# Mutating a minibinder against a WXG100 family protein

The target was a WXG100 family type VII secretion target from Streptomyces.

Target sequence: MGMNGADLARLRELASKFDGDANQLQGLITSLQTACNDSGGYWTGGKAQQFRAEWESLKPTFDRFVETLRDAGRAARTNADNIDHATN

Starting minibinder sequence: PPEELAKIIIEQAKELIELHIEAFELLYEFLERILKELEDEDDEDSKKFKEFIRIVMEAAKPKIKELKERKGKLEAAEEEEEE

Structure prediction before any mutation:
Amino acid sequence: MGMNGADLARLRELASKFDGDANQLQGLITSLQTACNDSGGYWTGGKAQQFRAEWESLKPTFDRFVETLRDAGRAARTNADNIDHATN
Amino acid sequence: PPEELAKIIIEQAKELIELHIEAFELLYEFLERILKELEDEDDEDSKKFKEFIRIVMEAAKPKIKELKERKGKLEAAEEEEEE
């Protein structure tokens, strides 16, 4: 037996939740980057420079997580649409 | 076939929830480590920065909890079906 309408509705809800989760993670990443940038105007010294360097090194990894989550949300939504169209 | 696609999508949703949890936990753990590295820095600028880090951590914590609850509900629904 294939997915019923309730299963498709739940899958679409999960896809929407993935988009929302990616947006929230992006928001936190942006907030931390802004704090790092702002700290450059008042927080100086070796440890401040070390933190900013470590964040800049890790930020691409978090950016990749956001992209992966958004790609997955799109893929899940496309697959739900395909199943919907295939089940006449 | 639609049945095979539905199974694949559900399995992908499980893995993606786990990925969401890992991403937020990595962020939280990184920030926690930075707070510990800055523990002995008590000048005014360091205190301001630590406060920003704490605000970000507190924003991330409810999301981690929500995702873990969602993962648990998905795993419980799977166990009921597999019986």
């Amino acid at each position: 037996m294939g997915m019923n309408g309730a299963d498709l509705a739940r899958l679409r809800e999960l896809a929407s939740k993935f988009d929302g989760d990616a947006n929230q993670l992006q928001g936190l990443i942006t907030s931390l980057q802004t704090a790092c940038n702002d700290s450059g105007g008042y927080w100086t010294g070796g440890k401040a420079q070390q933190f900013r360097a470590e964040w800049e090194s890790l930020k691409p990894t978090f950016d990749r997580f956001v992209e992966t989550l958004r790609d997955a949300g799109r893929a899940a939504r496309t697959n739900a649409d395909n199943i919907d169209h295939a089940t006449n | 076939p639609p049945e095979e696609l539905a199974k694949i999508i559900i399995e992908q949703a499980k893995e993606l929830i786990e990925l969401h949890i890992e991403a937020f936990e990595l962020l939280y753990e990184f920030l926690e480590r930075i707070l510990k590295e800055l523990e002995d820095e008590d000048d005014e600028d360091s205190k301001k920065f630590k406060e920003f880090i704490r605000i970000v951590m507190e924003a991330a914590k409810p999301k981690i909890k929500e995702l873990k609850e969602r993962k648990g509900k998905l795993e419980a629904a799977e166990e009921e079906e597999e019986e």

All structures and binding outcomes described here came from computational prediction, and none was measured.

## Step 1: A6F

The mutation A6F left predicted binding about the same, and the starting design remained the running best. In the binder's first helix, Ala6 had rested against target Met3, whereas Phe6 lay against target Asp7. Binder Gln12 gained a hydrogen bond to target Asn79, but contacts with target Phe51 and Lys47 disappeared. These gains and losses may have cancelled.

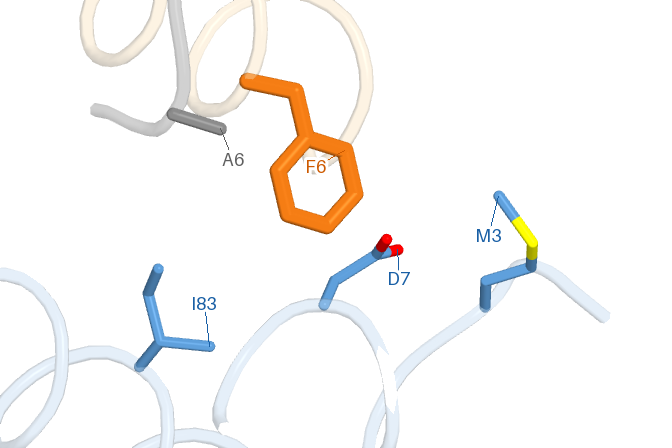
A6F is shown near target Met3, Asp7 and Ile83, with the old side chain gray, the new one orange and target residues blue. In every panel, a dashed line is a polar contact in that particular model; the text goes by what most predictions agree on, which may be fewer bonds.

## Step 2: Q12S, A13M, K63Y

Together, Q12S, A13M and K63Y ranked worse than the running best and were discarded. The variant could not be placed reliably on the target. Binder Gln12 had only grazed target Asn79, but Ala13 had sat against target Phe18, and Lys63, in the second helix, had formed a salt bridge with target Asp21 and a hydrogen bond with Gln24. Crowding by methionine or loss of the lysine's charge could explain the result.

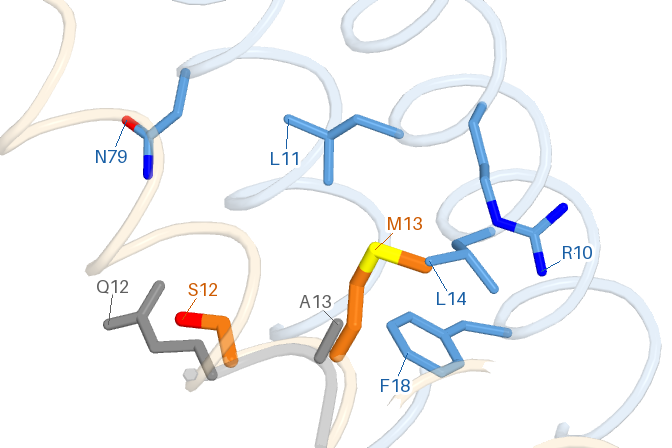
A13M and Q12S are shown near target Arg10, Leu11, Leu14, Phe18 and Asn79, with the variant laid onto the earlier design's pose.

## Step 3: L31Q

With L31Q alone, predicted binding was weaker, and the mutation was dropped. Leu31 in the binder's first helix had met target Leu32, while the glutamine variant gave no dependable model of the complex. Burying an amide without hydrogen-bond partners is costly, so this patch probably needed a nonpolar side chain.

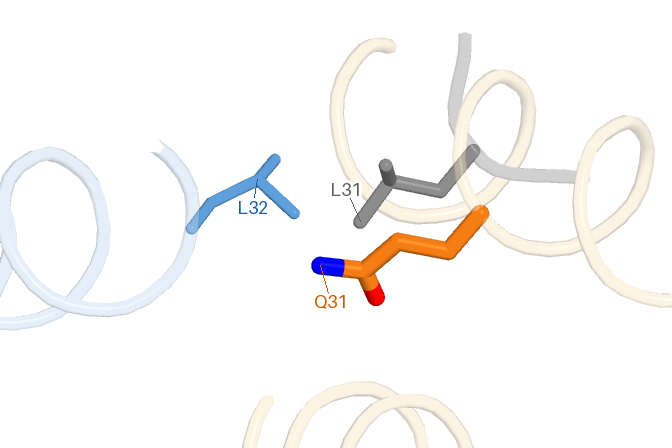
L31Q is shown beside target Leu32.

## Step 4: I9M, F30Y, L38R

The combination of I9M, F30Y and L38R underperformed the running best in silico and was set aside. Its binding arrangement was uncertain. Binder Ile9 had touched target Leu11, Asn79 and Ile83; Phe30 had lain among target Phe51, Glu54, Trp55 and Leu58; and Leu38 had met target Trp43 and Lys47. Arginine may have been repelled by that lysine, although its effect could not be separated from the others.

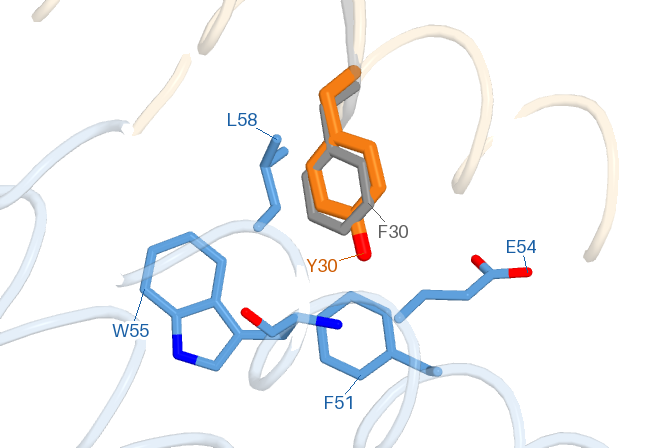
F30Y is shown with target Phe51, Glu54, Trp55 and Leu58.

## Step 5: F30S, R33K, F52W

A variant carrying F30S, R33K and F52W scored level with the running best and was not adopted. Binder Ser30 kept only a faint contact with target Leu58, Lys33 lost the arginine's marginal contact with target Glu54, and Trp52 met target Ala35 as phenylalanine had. The contacts did not explain why losing the Phe30 ring cost so little, but it was evidently dispensable in this combination.

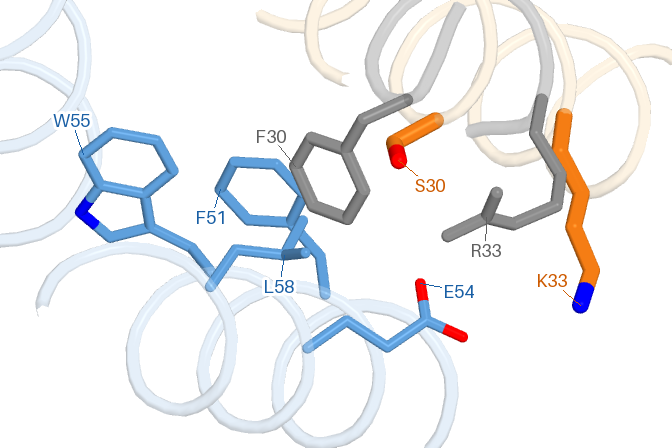
F30S and R33K are shown with target Phe51, Glu54, Trp55 and Leu58.

## Step 6: L5F, A60V, L67M

Predicted affinity hardly moved with L5F, A60V and L67M, so none was kept. Binder Phe5 made less contact with target Ile83 than leucine had. In the second helix, Val60 only brushed target Leu28, like the alanine before it, and Met67 lost a tenuous contact with target Asp21. These positions appeared to be peripheral.

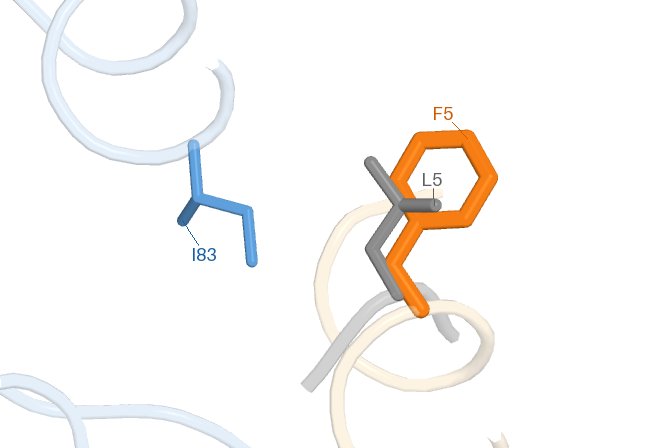
L5F is shown beside target Ile83.

## Step 7: L5M, L26F, E37Q

The mutations L5M, L26F and E37Q ranked alongside the running best, which stayed in place. Binder Met5 reached target Asn79 as well as Ile83, and Phe26 reached target Leu58 as well as Phe62. Gln37 removed a negative charge near target Glu54 while preserving a backbone hydrogen bond to target Lys47. The contacts looked favorable and did not account for the flat result.

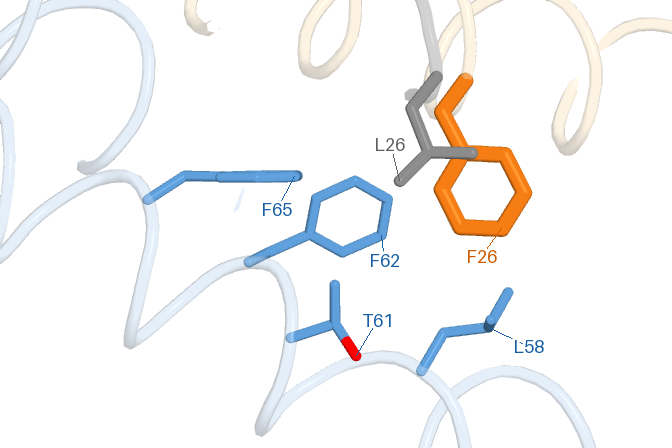
L26F is shown with target Leu58, Thr61, Phe62 and Phe65.

## Step 8: D45G

Predicted affinity increased with D45G, and this variant became the running best. Asp45, near the start of the binder's second helix, had lain against Tyr42 in a target loop. Glycine only skimmed target Tyr42 and Trp43, so added contact was an unlikely explanation. Removing a carboxylate may have spared the cost of stripping away its water beside an aromatic ring, or let the binder's backbone settle differently.

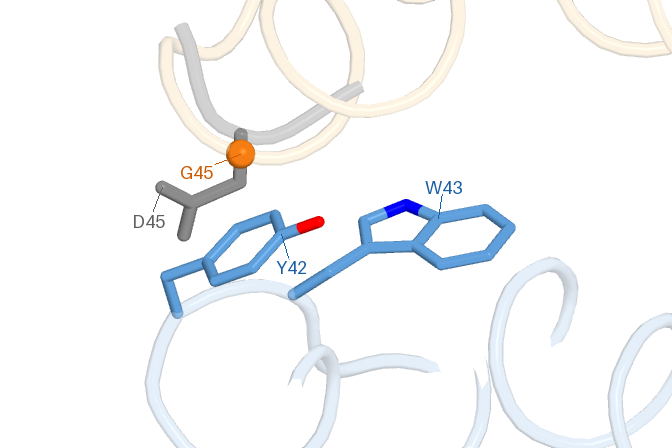
D45G is shown with target Tyr42 and Trp43.

## Step 9: A6Y, S46I, F49L

Adding A6Y, S46I and F49L outperformed the running best in silico, and all three were carried forward. Binder Ala6 had by then no consistent target contact, whereas Tyr6 lay against target Met3, Asp7 and Leu11 and hydrogen-bonded to Arg10. Its hydroxyl offered something that the phenylalanine of step 1 lacked.

In the binder's second helix, Ile46 replaced the serine's hydrogen bond to target Trp43 with nonpolar contact against Tyr42 and Trp43. Binder Leu49 met the same pair, giving up the phenylalanine's contacts with target Ala35, Ser39 and Phe51. Elsewhere, contacts with target Phe18, Asn79 and Ile83 were gained, and others with Leu25, Phe62 and Ala72 were lost. Covering the aromatic loop plausibly helped, but no mutation could be credited individually.

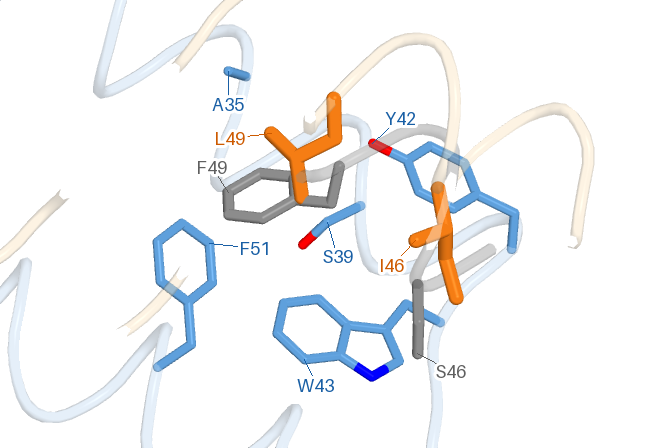
F49L and S46I are shown with target Ala35, Ser39, Tyr42, Trp43 and Phe51.

## Step 10: I9V, G45F, L49I

Predicted binding was far weaker after I9V, G45F and L49I, which were rejected. No trustworthy complex emerged. Valine shortened binder Ile9, which had touched target Leu11 and Asn79. Near target Tyr42 and Trp43, phenylalanine added bulk in place of binder Gly45, and isoleucine moved the branch point of Leu49 closer to the backbone. Crowding at the loop was one possible cause.

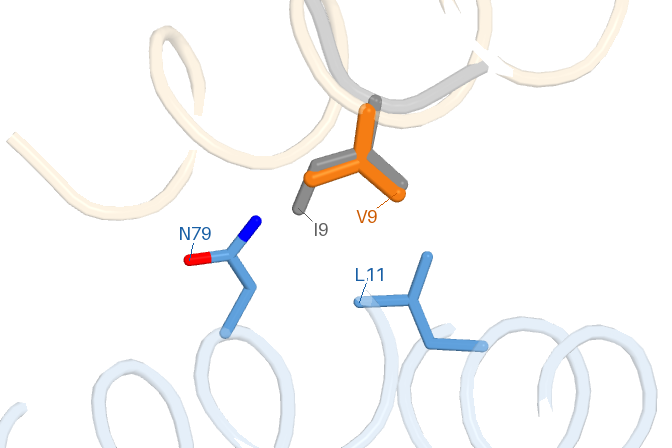
I9V is shown with target Leu11 and Asn79.

## Step 11: L16F, L27E, F52Y

The set L16F, L27E and F52Y scored far below the running best and was not retained. The prediction failed to settle on a credible complex. Binder Leu16 had contacted target Phe18, Thr68 and Leu69; Leu27 had met target Leu28, Leu32 and Phe62; and Phe52 had lain along target Ser31, Leu32 and Ala35. A charged glutamate in the hydrophobic surroundings of Leu27 was the likeliest problem, though it was not tested alone.

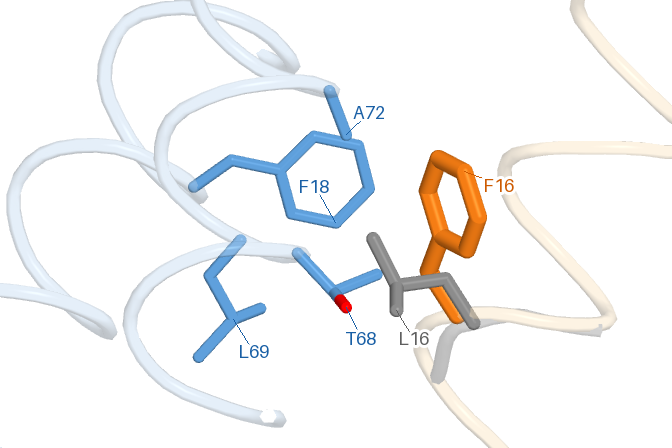
L16F is shown near target Phe18, Thr68, Leu69 and Ala72, with the variant laid onto the earlier design's pose.

## Step 12: H20A, A23I, V56I

With H20A, A23I and V56I, the design ranked better and took over as the running best. Binder His20 had lain against target Asp21, while Ala20 met target Phe65. One helical turn along, Ile23 kept the alanine's contacts with target Phe62 and Phe65 and also reached Leu25. In the binder's second helix, Ile56 extended the valine's contact with target Leu28 to Ser31 and Leu32.

Neighboring binder leucines exchanged some contacts, and binder Phe24 regained target Leu25. The group probably fitted the hydrophobic middle of the site more closely, although the share of each mutation remained unknown.

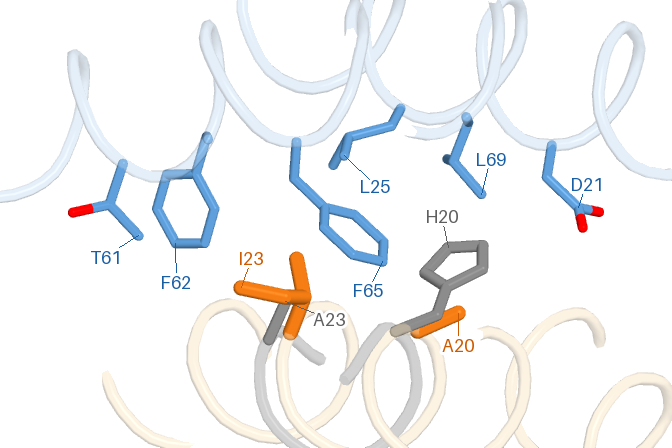
A23I and H20A are shown with target Asp21, Leu25, Thr61, Phe62, Phe65 and Leu69.

## Step 13: L16V

L16V made little difference to predicted affinity and was left out. Binder Val16 kept target Phe18 but exchanged Phe65 and Leu69 for Ala72. Binder Ile10 and Leu74 picked up target Leu11 and Leu14, respectively, while Ala13 lost Leu14. Small adjustments apparently compensated for the shorter side chain.

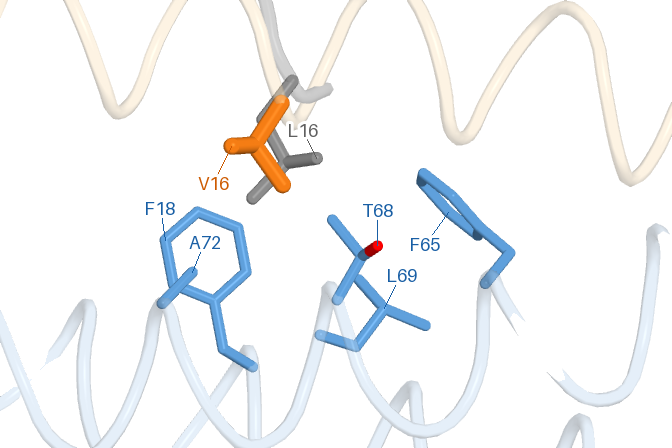
L16V is shown with target Phe18, Phe65, Thr68, Leu69 and Ala72.

## Step 14: L5Q

The L5Q variant matched the running best in silico without replacing it. Binder Gln5 touched target Asn79 instead of Ile83, and binder Tyr6 gained a hydrogen bond to target Asp7. Unlike position 31, this position accepted an amide, probably because it lay at the rim, within reach of water.

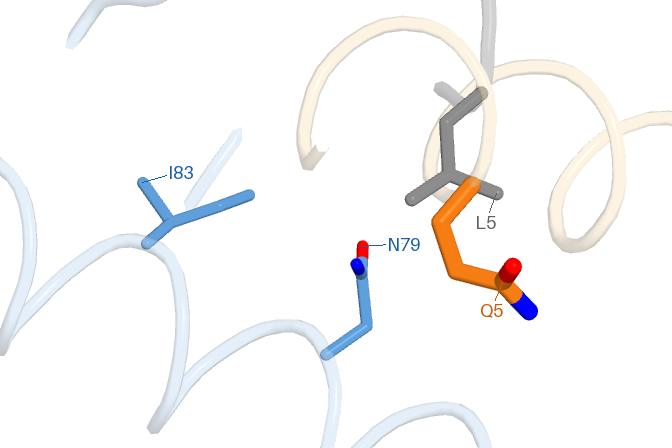
L5Q is shown with target Asn79 and Ile83.

## Step 15: E81A

After E81A, predicted binding was essentially unchanged, and the glutamate stayed. Near the end of the binder's second helix, Glu81 had formed a salt bridge with target Arg10 while sitting close to the like-charged Asp7. Alanine made no lasting target contact, so an attraction and a repulsion may have been removed together.

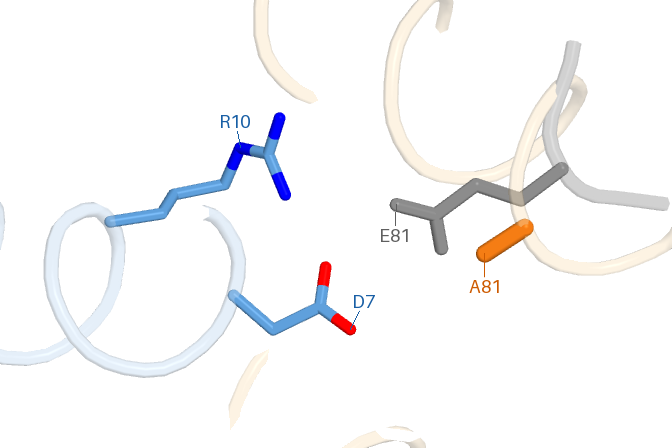
E81A is shown with target Asp7 and Arg10.

## Step 16: F24W

F24W scored on a par with the running best and was not taken forward. Binder Trp24 retained target Leu25 but traded Leu28 for Asp21. Binder Leu26 and Phe52 gained target Leu58 and Leu32, respectively, while Ile56 lost target Ser31. The larger ring seemed to redistribute contacts without improving the fit.

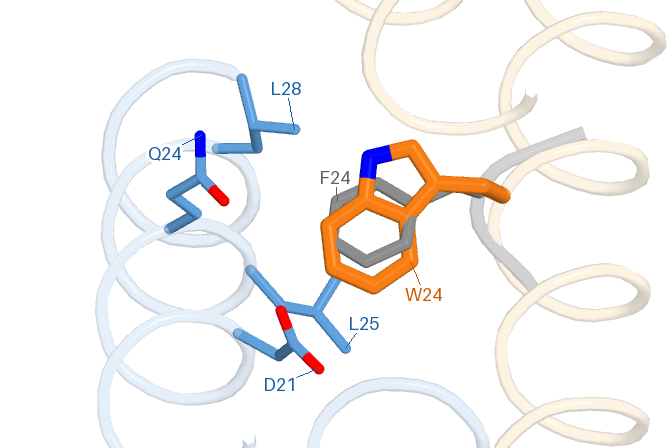
F24W is shown with target Asp21, Gln24, Leu25 and Leu28.

## Step 17: L5Q, R54K, L74I

Combining L5Q with R54K and L74I left predicted affinity about where it was, and the running best stood. Binder Gln5 again moved from target Ile83 to Asn79. Neither arginine nor lysine at binder position 54 engaged the target consistently, and Ile74 lost the leucine's glancing contacts with target Arg10 and Leu14. Little of the interface seemed to depend on these side chains.

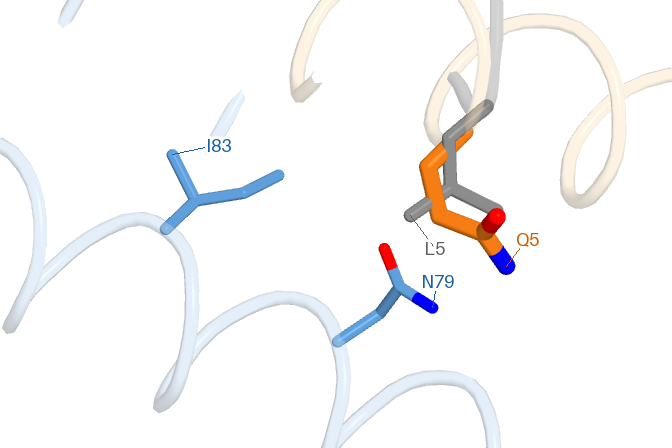
L5Q is shown beside target Asn79 and Ile83.

## Step 18: A13E

Predicted affinity decreased with A13E, and alanine was retained. Binder Glu13 touched the same target residues as Ala13, namely Leu14 and Phe18. Those nonpolar neighbors could not offset the cost of burying a charge. Alongside the methionine variant of step 2, this suggested a preference for a small nonpolar residue.

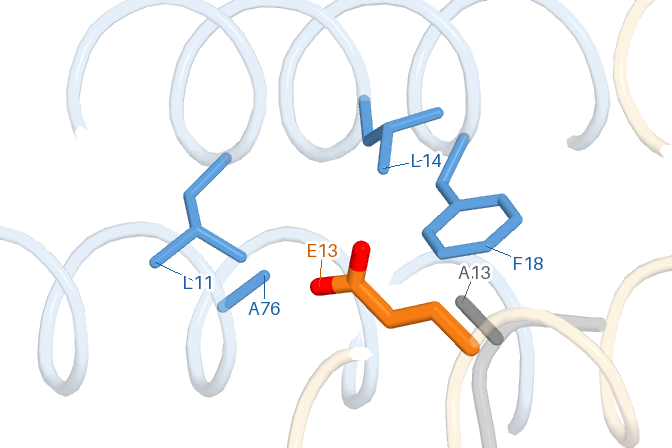
A13E is shown with target Leu11, Leu14, Phe18 and Ala76.

## What the predictions favored

The best design overall came from step 12 and carried A6Y, H20A, A23I, D45G, S46I, F49L and V56I. It ranked far better than the start, and its interface was predicted with confidence.

Final sequence: PPEELYKIIIEQAKELIELAIEIFELLYEFLERILKELEDEDDEGIKKLKEFIRIIMEAAKPKIKELKERKGKLEAAEEEEEE

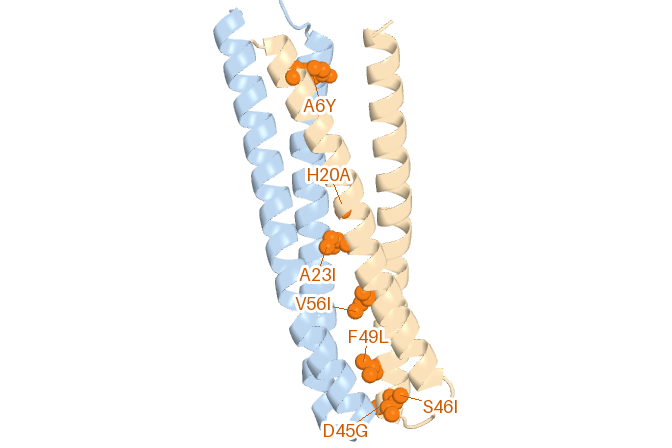
The whole final complex is shown with the target pale blue, the binder pale orange and side chains that differ from the start as orange spheres.

The predictions favored a continuous hydrophobic face. Binder Ile9, Ala13, Leu16 and Ile17 covered target Leu11, Leu14 and Phe18, while binder Ala20, Ile23, Phe24, Leu27, Leu31 and Ile56 covered target Leu25, Leu28, Leu32, Phe62 and Phe65. Small side chains suited positions 13 and 20, with larger nonpolar ones around them. At the target's Tyr42 and Trp43 loop, the preferred arrangement was binder Gly45 beside the aliphatic Ile46 and Leu49.

Polar contacts lined the edges: binder Tyr6 hydrogen-bonded to target Arg10, and binder Lys63 and Arg70 paired with target Asp21. Binder positions 5, 16, 24 and 81 tolerated the single substitutions tried.

The clearest things to avoid were glutamate at binder position 13, glutamine at 31 and aspartate at 45. A charge at 27 or 38, bulk at 45 and loss of Lys63 were also suspect, but appeared only in combinations. Extra contacts alone did not reliably strengthen predicted binding.